# Fitting a minibinder to the strands of a Catellatospora bacteriocin

A tryptophan on one of the target's strands is the landmark of this site, with a phenylalanine, an arginine and prolines from the starting binder gathered around it. The target is a Lactococcin_972 family bacteriocin from Catellatospora, possibly just one domain of the protein, and the design is an 82-residue minibinder.

Target sequence: MEKKSFFARAGLALLAGGILAAGSVSAASAAGEYRTWPNGGGYVAVSGYGSQVNGNGQWRPYDTGSGPRSYLDANVWYTNADDHKKYAHFWTQFNTYGAWNSYDDAETGHSSTTSASWLYANTGLNLTASNQFRAEARVCLDVPYRTDPCSGWAYSASSYWS

Starting binder: QRYRLPPAMIVAAMNMAFAAGNGALFVRPAGIDPEDEDGGVFEIDEDMDPEDMEVEYNPATASPEFAEQFARFMRKLEEASQ

The two are predicted to dock like this:
């Protein structure tokens, strides 16, 4: 139950002055702002095996002192519910010389709840290659013993690490 | 911004966000830090204690329309809790 971190430290530990890095190592707040996923709003969707799921959310790069991370918050909801779980899947992408490249990916937890739920995931962030990042994310249905149906990919708005 | 709300009100707020097509509102378990996990999920249970849940609202990812709707929703809840 150690902390963290980016929730707990953002509001209070930073009130010591205008330059909050003055004497606080935990104030390594090189976090990007949250960016909308999909970029421009809306949602992605997929149907399969009697279910339809939709998804959207927010994404950002951040650093908790354990290293830089890429963080997706996803809302994934059913239009037609079935007993197949839903989840989101995303890649961190980085930009070099105007070209986007994938770095690392992760899945959120899987959920069958038709009411509100929080699906989240963390993965890697390649700070040595770039300072411009985005997520490429989709939603999927978890179908045991078969290939999971997934939506098309959608990008988040991009973020800069500074 | 985080709020403590009864489960039924959390569901109403999330449905409002879904209808607006806007990813600015999330339910979170109180006191859990996602930084140490590769991925996870939190699901609302009808039997949960409202003190174990928070709703996180991020105005930076909210559309102006949703921000107004959410502010009105929260004002009505505050009035009803008098």
């Amino acid at each position: 139950m150690e902390k963290k971190s980016f929730f707990a430290r953002a509001g209070l530990a930073l009130l010591a002055g205008g330059i909050l890095a003055a004497g606080s190592v935990s104030a390594a707040s090189a976090a990007g702002e949250y960016r909308t996923w999909p970029n421009g709003g809306g949602y992605v969707a997929v149907s399969g095996y009697g279910s339809q799921v939709n998804g959207n959310g927010q994404w950002r790069p951040y650093d908790t002192g354990s290293g830089p991370r890429s963080y997706l918050d996803a809302n994934v909801w059913y239009t037609n519910a079935d007993d197949h779980k839903k989840y989101a899947h995303f890649w961190t992408q980085f930009n070099t010389y105007g070209a986007w490249n994938s770095y690392d990916d992760a899945e959120t937890g899987h959920s069958s709840t038709t009411s509100a739920s929080w699906l989240y995931a963390n993965t890697g962030l390649n700070l040595t290659a770039s300072n411009q990042f985005r997520a490429e994310a989709r939603v999927c249905l978890d179908v045991p013993y078969r290939t999971d149906p997934c939506s098309g990919w959608a990008y988040s708005a991009s973020s800069y690490w500074s | 911004q985080r709020y403590r709300l009864p489960p039924a009100m959390i569901v109403a707020a999330m449905n409002m966000a879904f209808a607006a097509g806007n990813g600015a509102l999330f339910v979170r378990p109180a006191g859990i830090d996602p930084e140490d996990e590769d991925g996870g999920v939190f699901e609302i249970d009808e039997d949960m204690d409202p003190e174990d849940m928070e709703v996180e609202y991020n105005p930076a990812t909210a559309s102006p329309e949703f921000a107004e709707q959410f502010a009105r929703f929260m004002r009505k809840l505050e009035e009803a809790s008098q």

The structures and every change in binding described here come from computation, with nothing measured at the bench. All mutations are in the binder, and each mutant is compared with the parent sequence, meaning the best design up to that point.

At the outset, binder residues 40 to 44 run alongside target residues 116 to 120, joined by backbone hydrogen bonds as in a beta sheet. The binder's second strand lies across the target from Asn75 to that tryptophan, Trp118, and its first helix meets target Trp77 and Ala116.

## The loop facing target Asn56, and the binder's second helix

Changing glycine 23 to alanine is predicted to boost binding greatly. The binder's glycine only brushes target Asn56, Gly57, Gln58 and Asn75, whereas alanine settles against Asn56 and Gly57. The pose adjusts, bringing binder Val27 onto target Trp118 and letting binder Glu43 hydrogen-bond to the backbone of target Ser112, though binder Arg28 loses its hydrogen bond to target Tyr71. The added methyl probably fills a small gap, and it may also steady the loop, since alanine allows fewer backbone conformations than glycine. This mutant becomes the parent sequence.

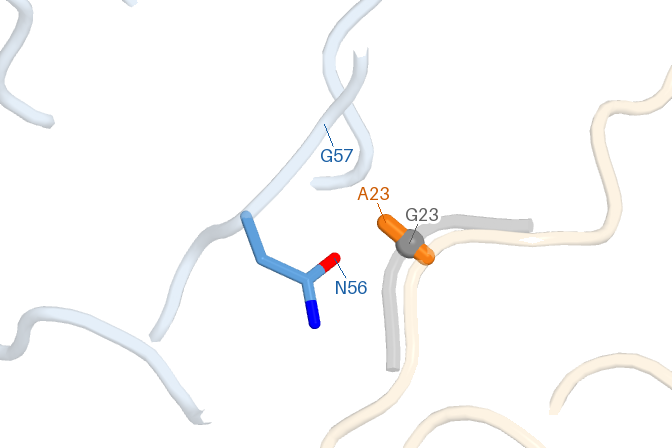
Glycine 23 to alanine, with the old residue in gray, the new one in orange, and target Asn56 and Gly57 in blue. Only one of the repeated predictions is pictured each time, with dashes for its possible hydrogen bonds; the text follows the consensus of the predictions, so the two can differ.

Serine 81 to threonine is predicted to be harmless, leaving binding about where it was. The position is near the end of the binder's second helix, and neither residue keeps up a contact with the target. Although the pose moves, the extra methyl apparently has nothing to engage, and the parent sequence keeps serine.

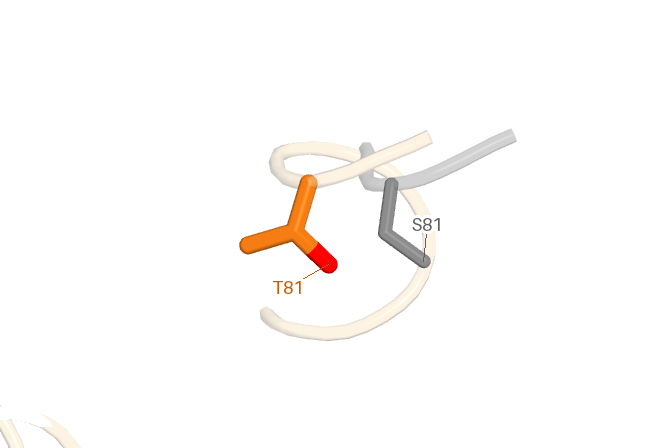
Serine 81 to threonine, with no target residue near enough to draw.

With alanine 23 to leucine, the design is far less likely to bind, by the model. Alanine rests on target Asn56 and Gly57, but leucine ends up against target Tyr34, Arg35 and Gln58, with the binder in a different pose. Taken with the glycine result, this suggests a space that accepts a methyl group but cannot hold a larger, branched side chain. Ala23 stays.

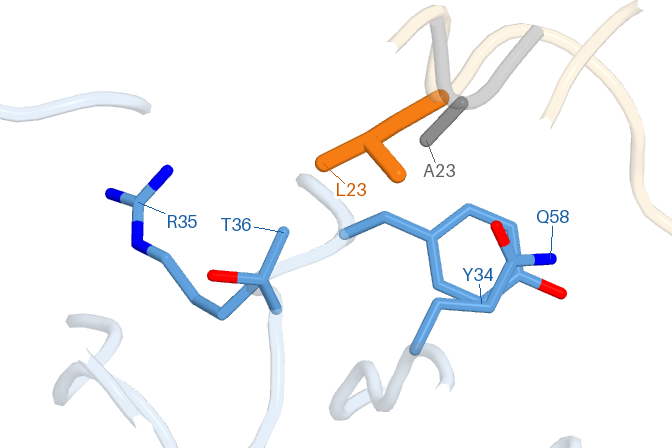
Alanine 23 to leucine, shown with target Tyr34, Arg35, Thr36 and Gln58.

## The acidic loop and the first helix

The mutation of glutamate 35 to aspartate is predicted to be helpful. In this acidic binder loop, glutamate leans on target Tyr62, while aspartate, with the same charge and one less methylene, merely grazes target Asn122. Elsewhere, binder Thr61 gains contact with target Thr36, but binder Pro34 leaves target Tyr71, and binder Asp38 gives up its salt bridge to target Arg69 and its backbone bond to target Asn122. These contacts do not readily explain the improvement. Asp35 joins Ala23 in the parent sequence.

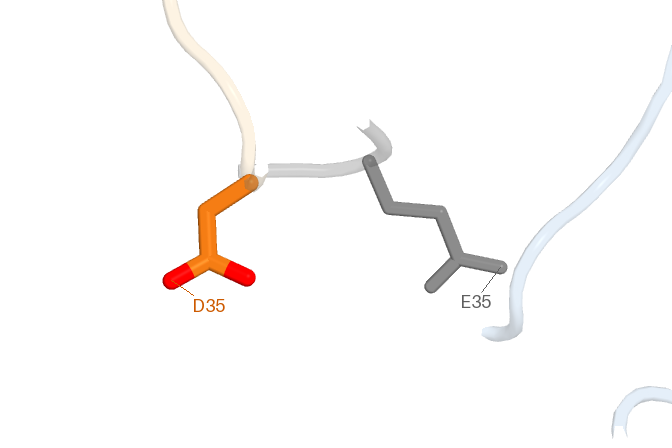
Glutamate 35 to aspartate, with no target residue within drawing range.

Swapping methionine 14 to lysine is predicted to diminish binding sharply. Methionine, on the binder's first helix, sits against target Ala116. Lysine keeps that contact, reaches target Trp118 and hydrogen-bonds to target Asn75. However, the binder shifts, and the backbone hydrogen bonds from its Gly21 to target Gly42 and from its Leu25 to target Asn75 disappear. Satisfying a charged amine where a nonpolar side chain used to lie may cost more than the new bond returns. The parent sequence retains methionine.

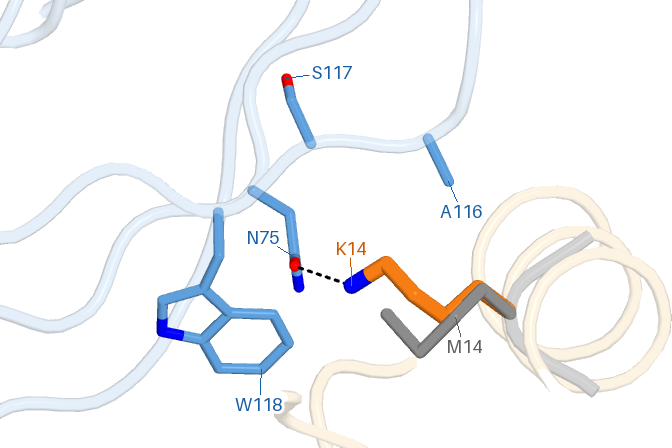
Methionine 14 to lysine beside target Asn75, Ala116, Ser117 and Trp118.

## The pairing strand and the binder's N-terminus

Glycine 39 to histidine makes binding less likely, by the model. At the start of the binder's third strand, glycine lightly skirts target residues 107 to 109, Tyr120 and Ala121. Histidine makes firmer contact with target Thr108 and Ala121, and binder Asp38 regains its backbone bond to target Asn122, so the contacts alone do not account for the decline. Perhaps the backbone here prefers glycine's flexibility, or the ring crowds a close approach. The mutation is dropped.

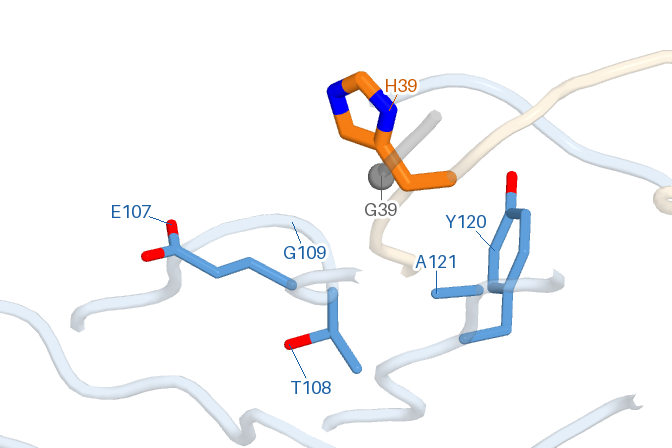
Glycine 39 to histidine among target Glu107, Thr108, Gly109, Tyr120 and Ala121.

On the binder's first strand, arginine 2 to valine is predicted to be harmful. Neither residue has a lasting contact with the target, though binder Thr61 loses touch with target Thr36 in the mutant. An indirect effect through the binder's fold or charge is possible, but the cause is unclear. Arg2 is kept.

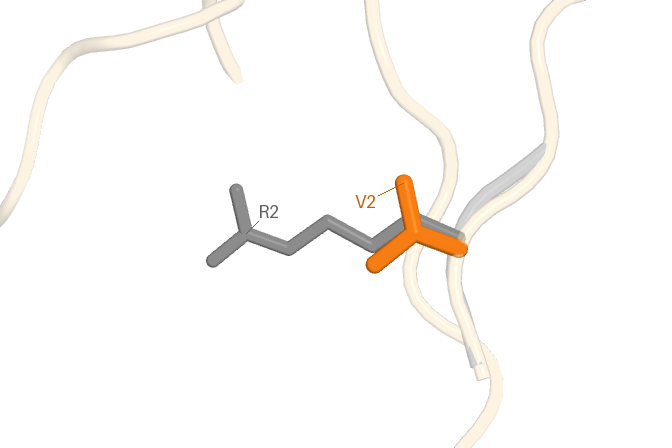
Arginine 2 to valine, with no target residue close enough to appear.

For glutamate 43 to methionine, the prediction is a large loss of binding. Glutamate, on the binder's third strand, hydrogen-bonds to target Ser111 and lies against both it and target Thr113. The mutant cannot be placed reliably on the target, so its contacts are unknown. A carboxylate suits this hydroxyl-rich loop, and methionine, a poor hydrogen-bond acceptor, plausibly cannot stand in for it. The parent sequence is unchanged.

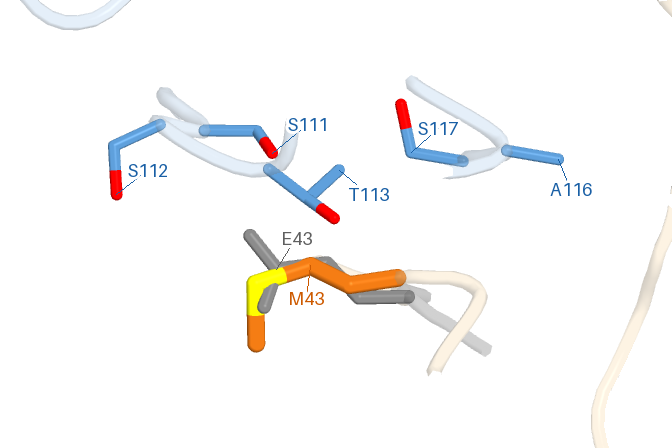
Glutamate 43 to methionine, overlaid on the parent's pose, with target Ser111, Ser112, Thr113, Ala116 and Ser117.

## Around the target's aromatic residues

Turning threonine 61 to alanine is predicted to be very harmful. From a binder loop, threonine nestles against target Tyr34 and Thr36, while alanine only just reaches Thr36. The pose moves, and binder Val27 comes off target Trp118. Threonine's branched side chain may prop up this side of the interface in a way that a lone methyl cannot, and it remains in the parent sequence.

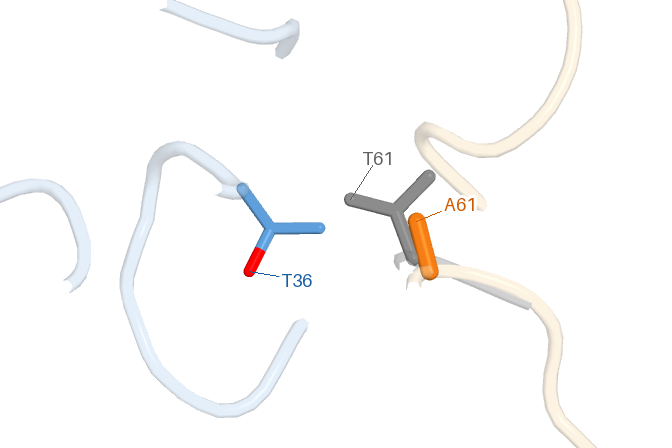
Threonine 61 to alanine next to target Thr36.

The arginine 28 to glutamine mutant is much less likely to bind, by the model. In the parent sequence, this second-strand arginine lies against target Trp118, whereas glutamine finds no stable partner. As the binder repositions, its Met14 and Phe18 move onto target Trp118 and leave target Ala116 and Trp77, respectively. Arginine's long chain and flat, positive tip are well suited to an indole ring, which may be why a shorter, neutral amide substitutes so poorly. Arg28 stays.

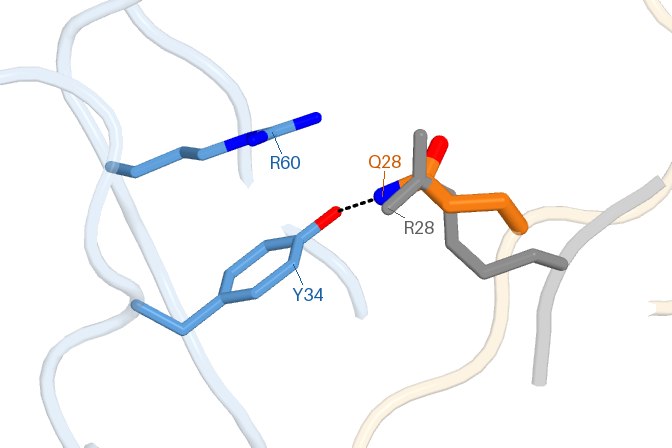
Arginine 28 to glutamine, drawn with target Tyr34 and Arg60.

Phenylalanine 18 to leucine is predicted to diminish binding greatly. From the binder's first helix, the phenyl ring touches target Asn75 and Trp77, but leucine holds no consistent contact. In the shifted pose, binder Ile32 gains target Tyr120, while binder Gly21 and Leu25 lose their backbone hydrogen bonds to the target. Hydrophobicity alone seems insufficient here, and the ring's reach and flat face probably matter. Leucine is not carried forward.

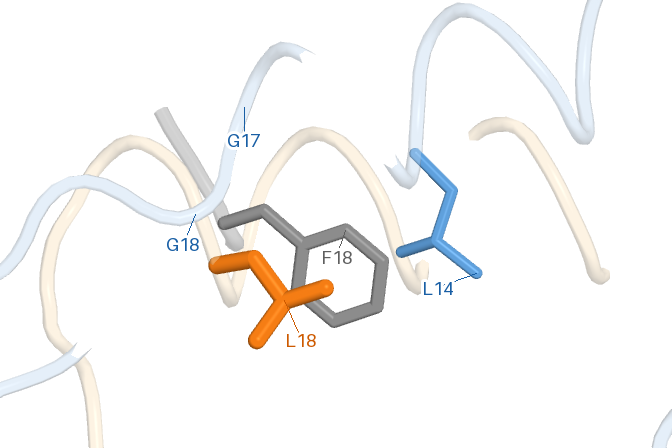
Phenylalanine 18 to leucine, drawn with target Leu14, Gly17 and Gly18.

## The ends of the strand pairing and the surrounding surface

Mutating isoleucine 44 to proline is predicted to do considerable harm. Just past the binder's third strand, isoleucine both rests on target Ala116 and shares a backbone hydrogen bond with it. Proline does neither, and the displaced binder also loses the contact between its Val27 and target Trp118. Proline lacks an amide hydrogen and constrains the backbone, so it could disrupt the pairing, although losing the isoleucine side chain may matter as much. The parent sequence keeps Ile44.

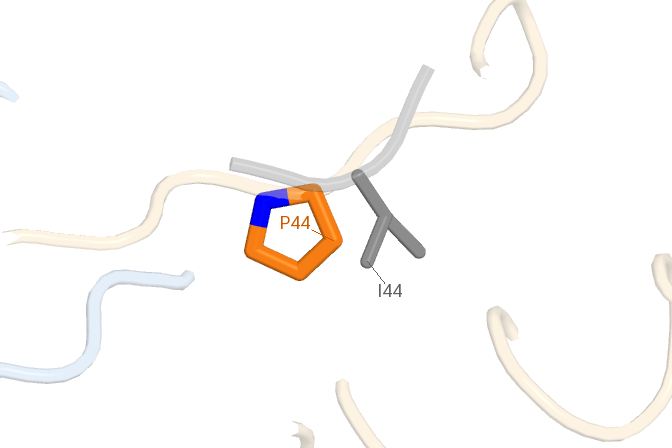
Isoleucine 44 to proline, with no target residue near enough to be shown.

By the model, arginine 2 to tryptophan leaves the design far less likely to bind. Where arginine has no regular target partner, tryptophan makes glancing contact with target Phe6. The pose changes somewhat, separating binder Val27 from target Ala116. Since valine also fares worse, arginine may serve the binder's own fold or surface polarity, but the contacts do not settle this. The mutant is set aside.

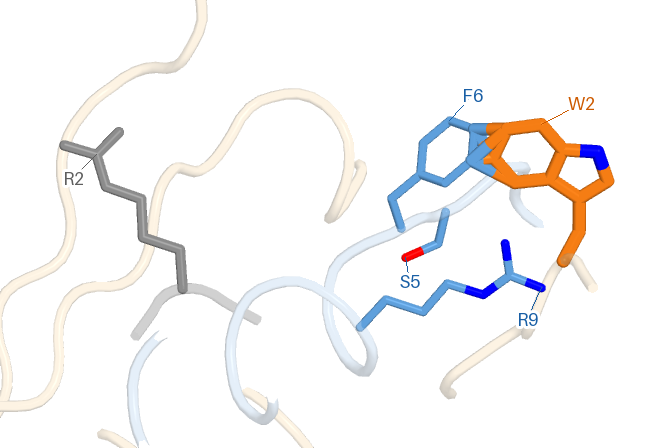
Arginine 2 to tryptophan near target Ser5, Phe6 and Arg9.

A steep drop in binding is predicted for phenylalanine 18 to asparagine. Of the ring's target partners, asparagine keeps Trp77 but loses Asn75. Binder Val27 also parts from target Trp118, and binder Thr61 from target Thr36. With both a polar and an aliphatic replacement falling short, the likeliest reading is that this spot needs a large aromatic surface. Phe18 is retained.

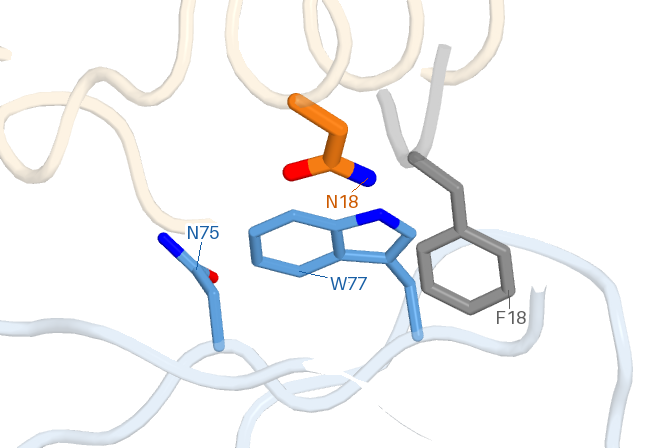
Phenylalanine 18 to asparagine alongside target Asn75 and Trp77.

Isoleucine 44 to lysine is predicted to be highly harmful. Both the packing and the backbone bond with target Ala116 vanish, and lysine forms nothing durable in their place. The first helix relocates too, with binder Phe18 trading target Asn75 and Trp77 for Trp118. Lysine has the amide hydrogen that proline lacks, so backbone chemistry cannot be the whole story. Both results fit a need for a nonpolar, beta-branched residue that favors an extended chain, and isoleucine stays.

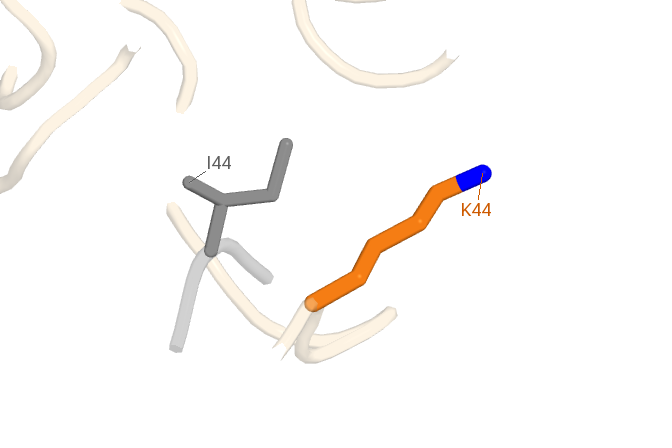
Isoleucine 44 to lysine, with no target residue in drawing distance.

The change of glycine 40 to glutamine is predicted to diminish binding severely. This third-strand glycine bonds through its backbone to target Gly109 and Tyr120, and glutamine preserves only the link to Tyr120. The binder slides, pulling its Leu25 from target Asn75 and its Val27 from target Ala116 and Ser117. There is probably little room for a side chain where the strand meets both target segments. Gly40 remains.

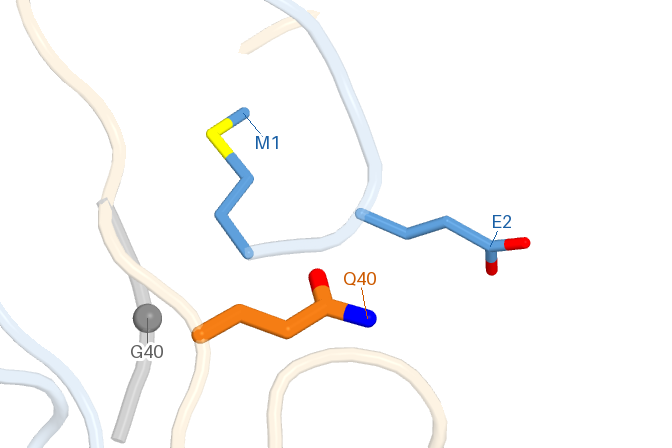
Glycine 40 to glutamine, shown with target Met1 and Glu2.

With glutamate 54 to aspartate, on the binder's fourth strand, the model makes binding much less likely. Glutamate has no persistent target contact, while aspartate forms a salt bridge with target Arg9. That bridge comes with a shifted pose in which binder Leu25 loses its bond to target Asn75 and binder Val27 leaves target Ala116 and Ser117. The new ion pair apparently does not make up for those central contacts, though why so small a change moves the binder is unclear. The mutation is not kept.

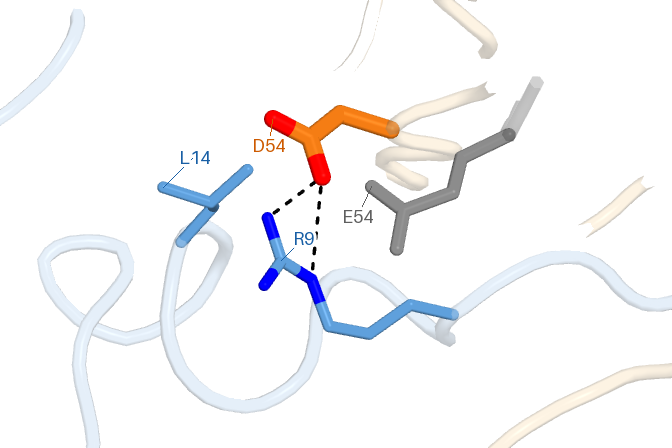
Glutamate 54 to aspartate with target Arg9 and Leu14.

## The whole interface

The best design overall carries glycine 23 to alanine and glutamate 35 to aspartate. It is predicted to bind far better than the starting binder, and its interface is modelled with confidence.

Final binder: QRYRLPPAMIVAAMNMAFAAGNAALFVRPAGIDPDDEDGGVFEIDEDMDPEDMEVEYNPATASPEFAEQFARFMRKLEEASQ

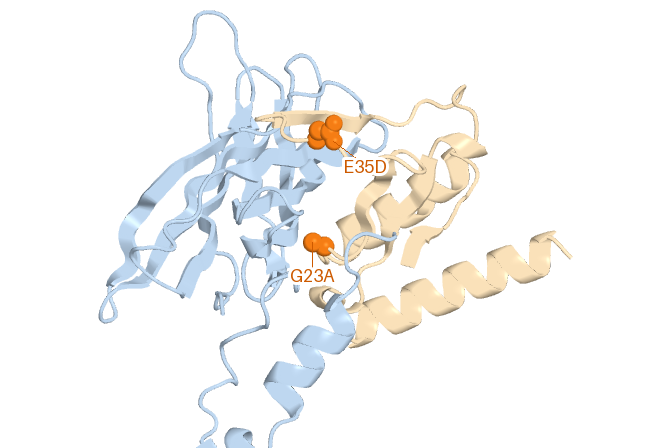
The final complex, with the target in pale blue, the binder in pale orange, and the changed side chains, Ala23 and Asp35, as orange spheres.

The predictions favor a binder that pairs its backbone with target Ala116, Trp118 and Tyr120 and surrounds the tryptophan with its own Val27, Arg28, Pro29, Pro34 and Phe42. Of that cluster only Arg28 is tested directly, and arginine is preferred to glutamine. Along the pairing segment, the favored binder residues are glycines at 39 and 40, a hydrogen-bonding glutamate at 43 facing target Ser111, and a nonpolar isoleucine at 44.

Around that core, the predictions favor an uncharged methionine at binder position 14, an aromatic ring at 18, a methyl-sized side chain at 23 and threonine at 61. They also prefer aspartate at 35, arginine at 2 and glutamate at 54, for reasons the contacts leave open. They argue against adding bulk at close approaches, trimming side chains that rest on the target's aromatic rings, and gaining a new polar contact at the expense of established backbone hydrogen bonds.